A histidine, the third of four in a row along one helix, sits amid the site that this antibody Fv addresses on a DUF7344 domain-containing protein from Haladaptatus. Charged side chains and nonpolar patches lie nearby. The structures here are computed, so every effect on binding is a prediction rather than a measurement.

Target: MVGEAMTNSETPTETGISTAAPSTRDLSNVFDALQRPERRTVLSFLHECDADTIELDELGAHVSSRLTGTDETLVRSMLHHHHLPKLADYGFIDYDRTTLVIRPCADVDELLPLFVE

Starting design: VH: QVQLVESGGGVVRPGRSLRLSCAASGFTFSSDDMNWVRQAPGKGLEWVAYISSGGNRKYYRDSVKGRFTISRDDSKNTLYLQMNSLRTEDTAVYYCAREPEILPPGGASVIAMDVWGLGTTVTVSS VL: DIVMTQSPLSLSVTPGEPASISCRSSQSVTFLPGVNFLDWYLQKPGHSPQLLIYLNTYRFSGVPDRFSGSGSGTEYTLKISRVEAEDVGVYYCMQTYEHPYTFGQGTKLEIK

Structure prediction before any mutation:
């Protein structure tokens, strides 16, 4: 009595059925996203805030406060140009580069508690 | 020991295709963004294409958009540039260049191309 | 696209004397005060380009302290305090503020 496996990267894991189960590439993206303390701090903060949206200035101040020995303006600049685009590529957030607003994606919240610690 | 080695250049007629390869060694290729930069004979440097780590974001200069495709195979530590519908103005030395996630000092994330290959020559002539 | 304009395009310097190369961008490449998305590269004769300066003021590993970058907004300068024979080559500025990344035309430095 074995559930059917999907033919592509999707597997019947947590939901038992269908859809966007992580593929090998998706898992590699998760590990790459969590590789940097800047990105871990972003995801941790978004989880703690439970807010619909966060502005870059507020996010940058938080990340800068958690990362000792780092220039605050450099951290904010690298969030904008590198880290937030990377998190958006992997589906953790939606980042509007014009308004500088970050919106967490709900479907990844269950992974965050495992990696915050 | 960090090294990038391009290959696949050659002489072709306009309208033909070439595929450039860039073999990476001595670093964790999958963690870094990569670029192609070209230099026409006797001319300056011209950025061509970018691919993010993981391959999700790709950008091209306008003059190659729709003709060139950048890609990466992280299991082979190799960057590629597929060049279709080649034109005489594509004649250049093509360099691959690493855009590392971490750049000394201090290991902070920055945006720069710190390691370049030796280049491979593409000549498009009738 | 951000257009990068270098001047002079050619520079002949007596050994031991200073040199200065300007780079102007068609729009600001400063994201926040003190963070300027502007690199400098040197291409020595017969070689691939090499990184000298990133984010305008940070010297890449192994680059002598006689090289320094300054400026902000749309105007940037690379200075070489005392030119040496090994400094011969073509210097390029490049903006990394946005894609497409764009280079200046290059400045050829020669020794008198």
């Amino acid at each position: 009595m074995v559930g059917e496996a999907m033919t592509n990267s999707e597997t019947p894991t947590e939901t038992g059925i269908s859809t966007a189960a992580p593929s090998t590439r998706d898992l590699s993206n998760v590990f790459d996203a969590l590789q940097r303390p800047e990105r871990r701090t972003v995801l941790s903060f978004l989880h703690e805030c439970d807010a619909d949206t966060i502005e870059l200035d507020e996010l940058g101040a938080h990340v800068s406060s958690r990362l000792t020995g780092t220039d605050e303006t450099l951290v904010r600049s690298m969030l904008h140009h590198h880290h937030l685009p990377k998190l958006a590529d992997y589906g953790f957030i939606d980042y509007d580069r014009t308004t500088l607003v970050i919106r967490p994606c709900a479907d990844v919240d269950e992974l965050l508690p495992l990696f915050v610690e | 020991q960090v090294q990038l080695v391009e290959s696949g250049g050659g002489v072709v007629r306009p309208g033909r295709s070439l595929r450039l390869s860039c073999a990476a060694s001595g670093f964790t290729f999958s963690s870094d963004d990569m670029n192609w930069v070209r230099q026409a004979p006797g001319k300056g440097l011209e950025w061509v294409a970018y691919i993010s780590s993981g391959g999700n974001r790709k950008y091209y200069r306008d003059s190659v958009k729709g003709r060139f495709t950048i890609s990466r195979d992280d299991s082979k530590n190799t960057l590629y540039l597929q060049m279709n519908s080649l034109r005489t103005e594509d004649t250049a030395v093509y360099y691959c260049a690493r855009e590392p996630e971490i750049l000394p000092p201090g290991g902070a994330s920055v945006i720069a191309m710190d390691v370049w290959g030796l280049g491979t020559t593409v000549t498009v002539s009738s | 696209d951000i257009v990068m304009t270098q001047s002079p395009l050619s520079l002949s310097v007596t050994p031991g004397e200073p040199a200065s190369i300007s780079c102007r961008s068609s729009q600001s490449v400063t994201f926040l005060p003190g963070v300027n998305f502007l690199d400098w590269y040197l291409q020595k004769p017969g070689h691939s380009p090499q990184l000298l300066i990133y984010l305008n003021t940070y010297r890449f590993s192994g680059v002598p302290d006689r090289f320094s970058g300054s400026g902000s907004g749309t105007e940037y300068t690379l200075k070489i305090s005392r030119v040496e024979a090994e400094d011969v080559g073509v210097y390029y500025c490049m903006q990394t503020y946005e894609h497409p990344y764009t280079f200046g035309q290059g400045t050829k430095l020669e020794i008198k």

HC and LC mark the antibody's heavy and light chains, and residues without a prefix belong to the target. Numbering runs sequentially along each chain, not by an antibody scheme. Each variant is compared with its parent, the best design so far.

What happens with HC E101→K? In CDR-H3, this glutamate forms a salt bridge with R39, hydrogen-bonds to H82 and rests against R36, though it lies near the acidic D32.

Result: The predicted effect is strongly negative, and the variant cannot be placed reliably on the target. Lysine probably trades attraction for repulsion beside the arginines.

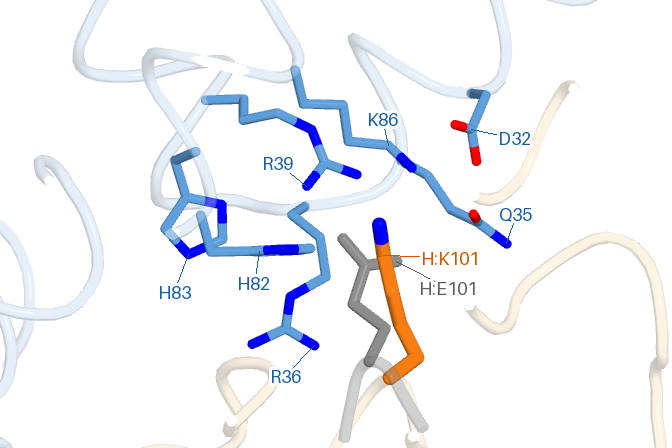
HC E101→K is overlaid on the parent's pose near R36, R39 and H82, with the old side chain gray, the new one orange and target residues blue. The close-ups each come from a single predicted structure, whose polar contacts are dashed; the description keeps to bonds found in a majority of the models.

How does HC G54→A / HC S109→T fare? The CDR-H2 glycine only grazes Y90, while the CDR-H3 serine hydrogen-bonds to H83.

Result: With a positive predicted effect, this variant becomes the parent. Alanine sits against D89 and Y90, threonine against H82 and H83, and LC L55 reaches M78. The added methyl groups may fill small gaps, but neither can be credited alone.

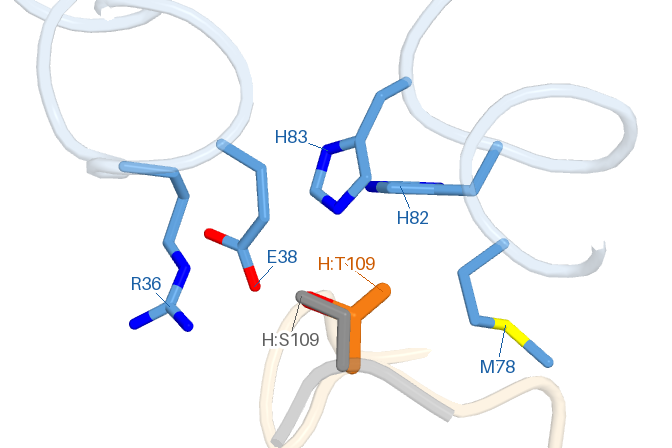
HC S109→T is shown with M78, H82 and H83.

What about LC N36→Y, at a CDR-L1 position with no lasting target contact?

Result: The predicted effect is positive, and the substitution is carried forward. Tyrosine makes no stable contact either, but the antibody shifts: HC I111 meets M78, LC Y97 meets H81, and LC F31 exchanges S77 for L100. The benefit seems indirect, perhaps through support of the loop.

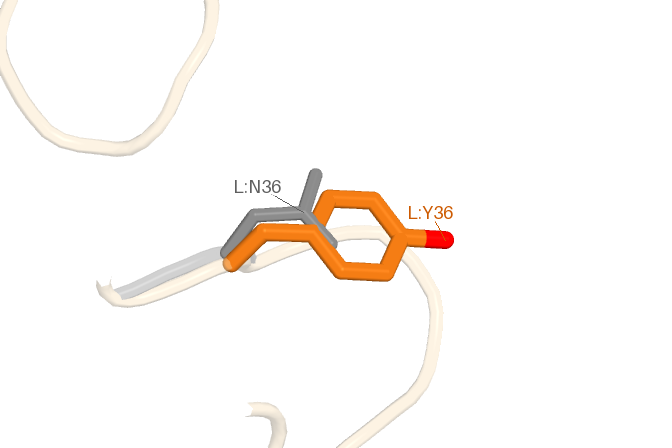
LC N36→Y is shown with no target residue nearby.

What follows from HC R57→K / LC V35→T? The CDR-H2 arginine forms a salt bridge with D89, and the CDR-L1 valine lies against T73, L74 and S77.

Result: This pair has a large negative predicted effect. Lysine keeps the bridge, but threonine touches only S77, and as the pose moves, HC S31 and HC S52 lose hydrogen bonds. A hydroxyl may suit the L74 patch poorly, although the lysine could also be responsible.

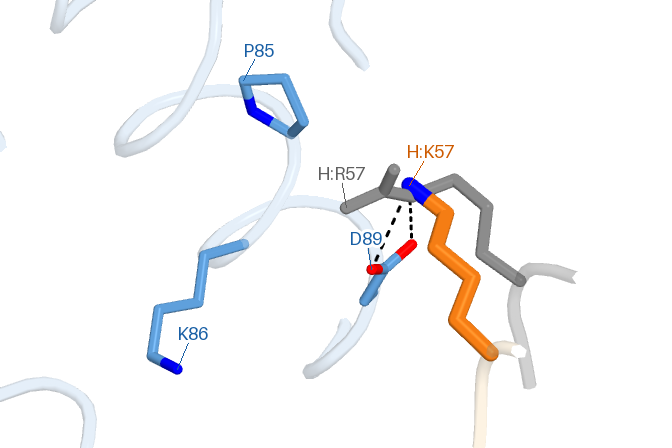
HC R57→K appears beside P85, K86 and D89.

How does HC A54→Y / HC R57→G compare? The alanine contacts D89 and Y90, and the arginine pairs with D89.

Result: The predicted effect is sharply negative. In an altered pose, tyrosine lies against S28, D32 and Y90, while glycine hardly reaches D89. The missing salt bridge, the bulky ring or both could account for it.

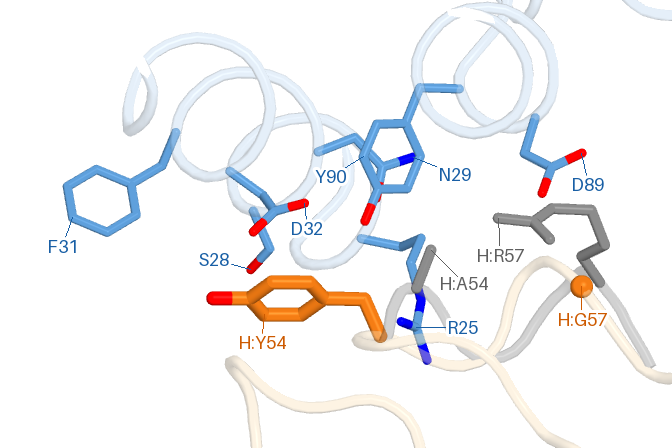
HC A54→Y / HC R57→G is shown near D32, D89 and Y90, with the parent overlaid on the new pose.

What does HC T109→S / LC F31→V do? The threonine touches M78, H82 and H83, while the CDR-L1 phenylalanine nestles among L56, H80, H81 and L100.

Result: Together they have a strongly negative predicted effect. Serine regains its hydrogen bond to H83, but valine retains only H80, and the antibody repositions. Losing the broad aromatic surface is a plausible cause, though it cannot be separated from losing the threonine's methyl.

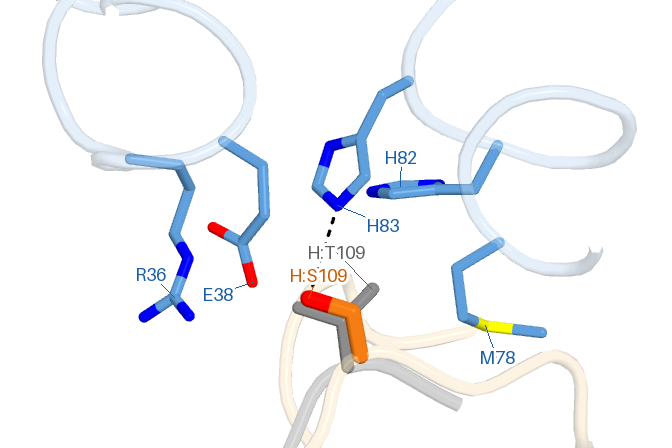
HC T109→S appears with M78, H82 and H83.

What happens with HC S53→E, where a CDR-H2 serine hydrogen-bonds to K86 and Y90?

Result: The predicted effect is positive, making this the new parent. Glutamate keeps the Y90 hydrogen bond and forms a salt bridge with K86, which probably outweighs its proximity to D32. The pose also adjusts, bringing HC A108 onto L74 and V75, and HC T109 onto R36.

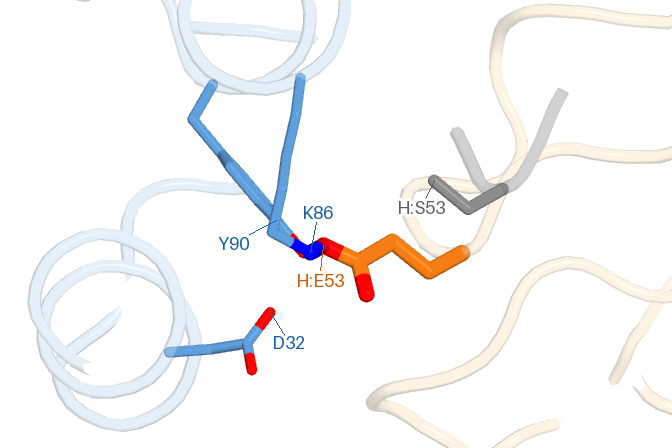
HC S53→E is shown among D32, K86 and Y90.

And LC T30→E? This CDR-L1 threonine has no consistent contact with the target.

Result: A strongly negative effect is predicted. Glutamate finds no partner, yet the pose changes and HC A108 leaves L74 and V75. Local contacts do not explain so large a loss.

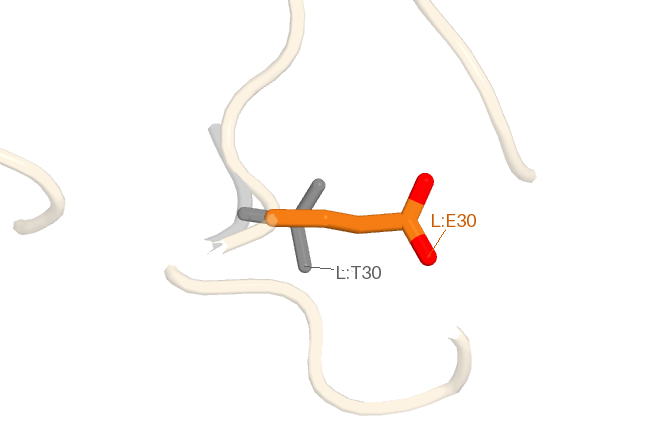
LC T30→E is drawn with no target residue in range.

How does HC S31→R fare? The serine, in CDR-H1, hydrogen-bonds to D32.

Result: Its predicted effect is strongly negative. Arginine merely brushes D32, Q35 and K86, forming no salt bridge, and the shifted pose puts HC E53 near the like-charged D89. A long cation may be unwelcome so close to K86.

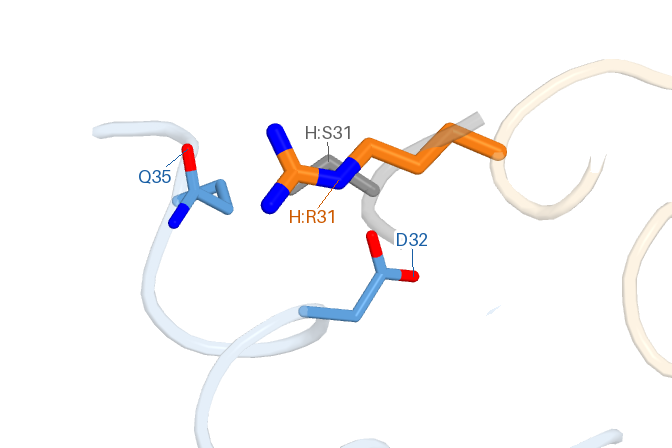
HC S31→R appears beside D32 and Q35.

What if the same serine, with its bond to D32, undergoes HC S31→Y?

Result: The predicted effect is about neutral, so the parent stays. Tyrosine lies against D32 and Q35, perhaps compensating for the hydrogen bond. This suggests that neither bulk nor the lost bond alone explains the arginine result.

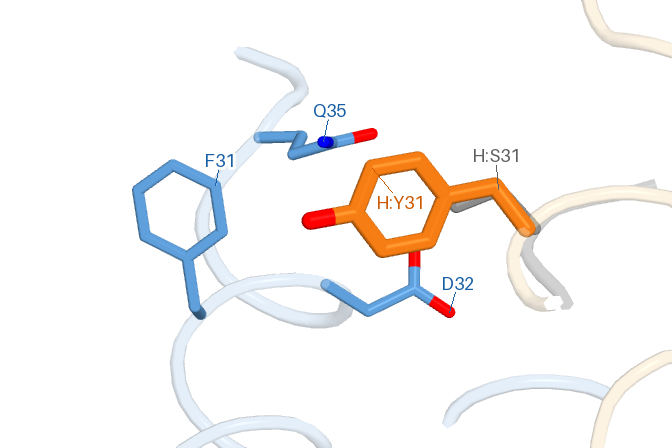
HC S31→Y is shown with the target's F31, D32 and Q35.

What comes of LC T96→H? This CDR-L3 residue hydrogen-bonds to H81 through its backbone.

Result: Little effect is predicted, and the substitution is not kept. The bond to H81 survives, presumably because it needs no particular side chain, although the pose moves and HC S31 lets go of D32.

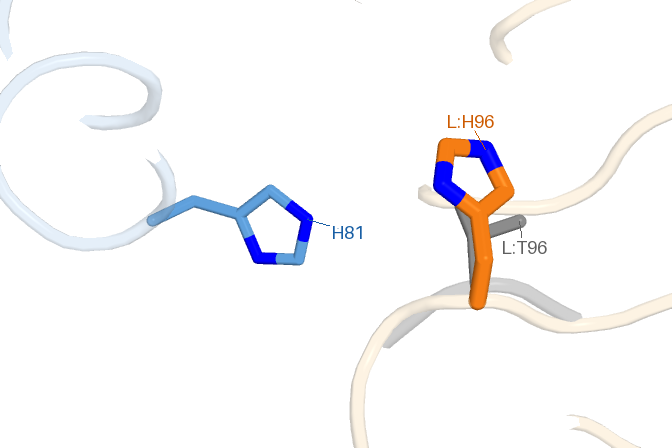
LC T96→H appears next to H81.

How does LC L32→I compare, given that the CDR-L1 leucine leans on T73 and R76?

Result: The predicted effect is essentially neutral, and leucine stays. Isoleucine touches the same residues, so this surface appears to accept either branching pattern.

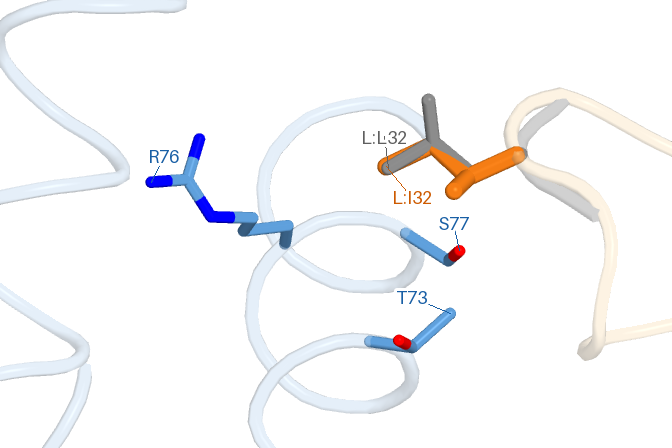
LC L32→I is shown with T73, R76 and S77.

What does HC Y59→H / LC P33→G do? The CDR-H2 tyrosine has no stable target contact, and the CDR-L1 proline just skims T73.

Result: The pair's predicted effect is large and negative. Neither new residue engages the target, but the antibody shifts, parting HC A108 from L74 and HC T109 from R36. Glycine might loosen CDR-L1, though the contacts do not single out either substitution.

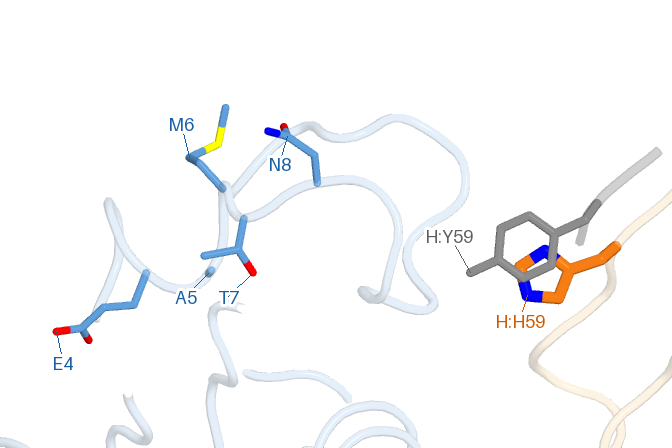
HC Y59→H is drawn with target residues E4 through N8.

What about HC S52→R, at a CDR-H2 serine that now only grazes D89?

Result: The predicted effect is negative. Arginine gains a salt bridge with D89, but in the changed pose HC E53 no longer rests on Y90, nor HC A108 on L74. Since HC R57 already pairs with D89 in the parent, another arginine may disturb more than it adds.

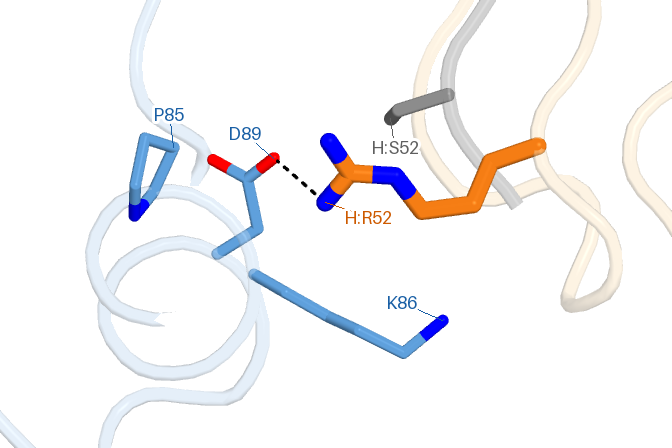
HC S52→R appears with P85, K86 and D89.

What follows from LC H99→F, where the CDR-L3 histidine makes no persistent target contact?

Result: A roughly neutral predicted effect leaves the parent in place. Phenylalanine likewise fails to engage the target, which probably explains the indifference.

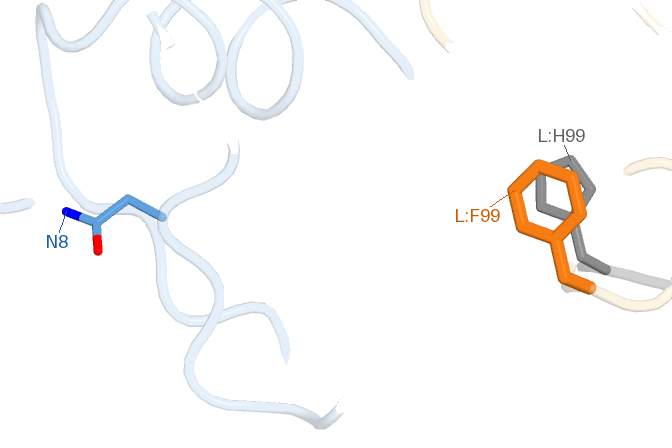
LC H99→F is shown near N8.

How does LC E98→M fare? This CDR-L3 glutamate has no regular partner on the target.

Result: The predicted effect is negligible, and glutamate is retained. Methionine gains no contact, suggesting that charge matters little here.

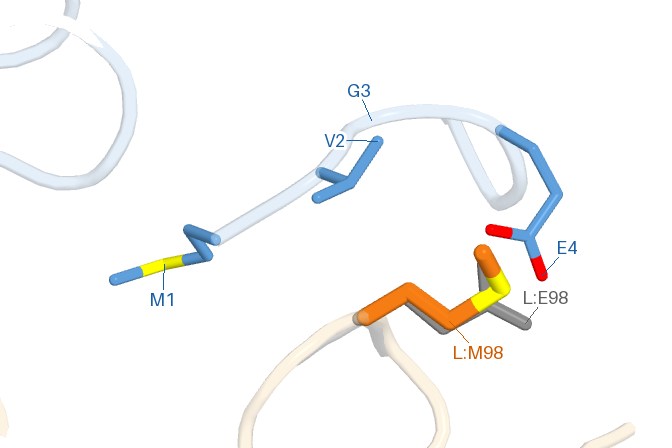
LC E98→M is drawn with target residues M1 through E4.

The best design overall carries HC S53→E / HC G54→A / HC S109→T / LC N36→Y. Its predicted binding is far better than that of the starting design, and its interface is modeled with confidence.

Final design: VH: QVQLVESGGGVVRPGRSLRLSCAASGFTFSSDDMNWVRQAPGKGLEWVAYISEAGNRKYYRDSVKGRFTISRDDSKNTLYLQMNSLRTEDTAVYYCAREPEILPPGGATVIAMDVWGLGTTVTVSS VL: DIVMTQSPLSLSVTPGEPASISCRSSQSVTFLPGVYFLDWYLQKPGHSPQLLIYLNTYRFSGVPDRFSGSGSGTEYTLKISRVEAEDVGVYYCMQTYEHPYTFGQGTKLEIK

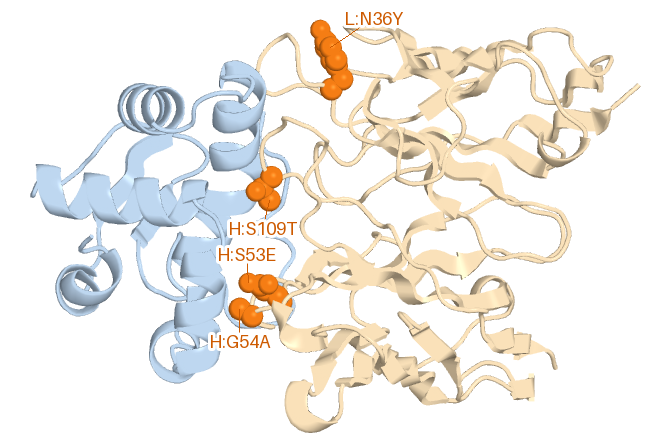
The final complex shows the target in pale blue and the antibody in pale orange, with side chains that differ from the start as orange spheres.

Against this target, the predictions favor matched charges on the heavy chain: HC E101 facing R39 and H82, HC E53 facing K86, and HC R57 facing D89. They also favor compact side chains, HC A54 by Y90 and HC T109 by H83, though these were introduced only as a pair.

Nonpolar side chains cover the stretch from T73 to H82, including HC A108, HC V110, HC I111, LC V35 and LC F37. The aromatic LC F31 spans L56, H80 and L100, leucine or isoleucine serves at LC position 32, and LC Y36 seems to help indirectly.

The predictions disfavor lysine at HC position 101, arginine at HC positions 31 and 52, and glutamate at LC position 30. Less certainly, because the evidence comes from paired substitutions, they argue against enlarging HC A54, replacing HC R57, or making the nonpolar residues of CDR-L1 smaller, more polar or more flexible.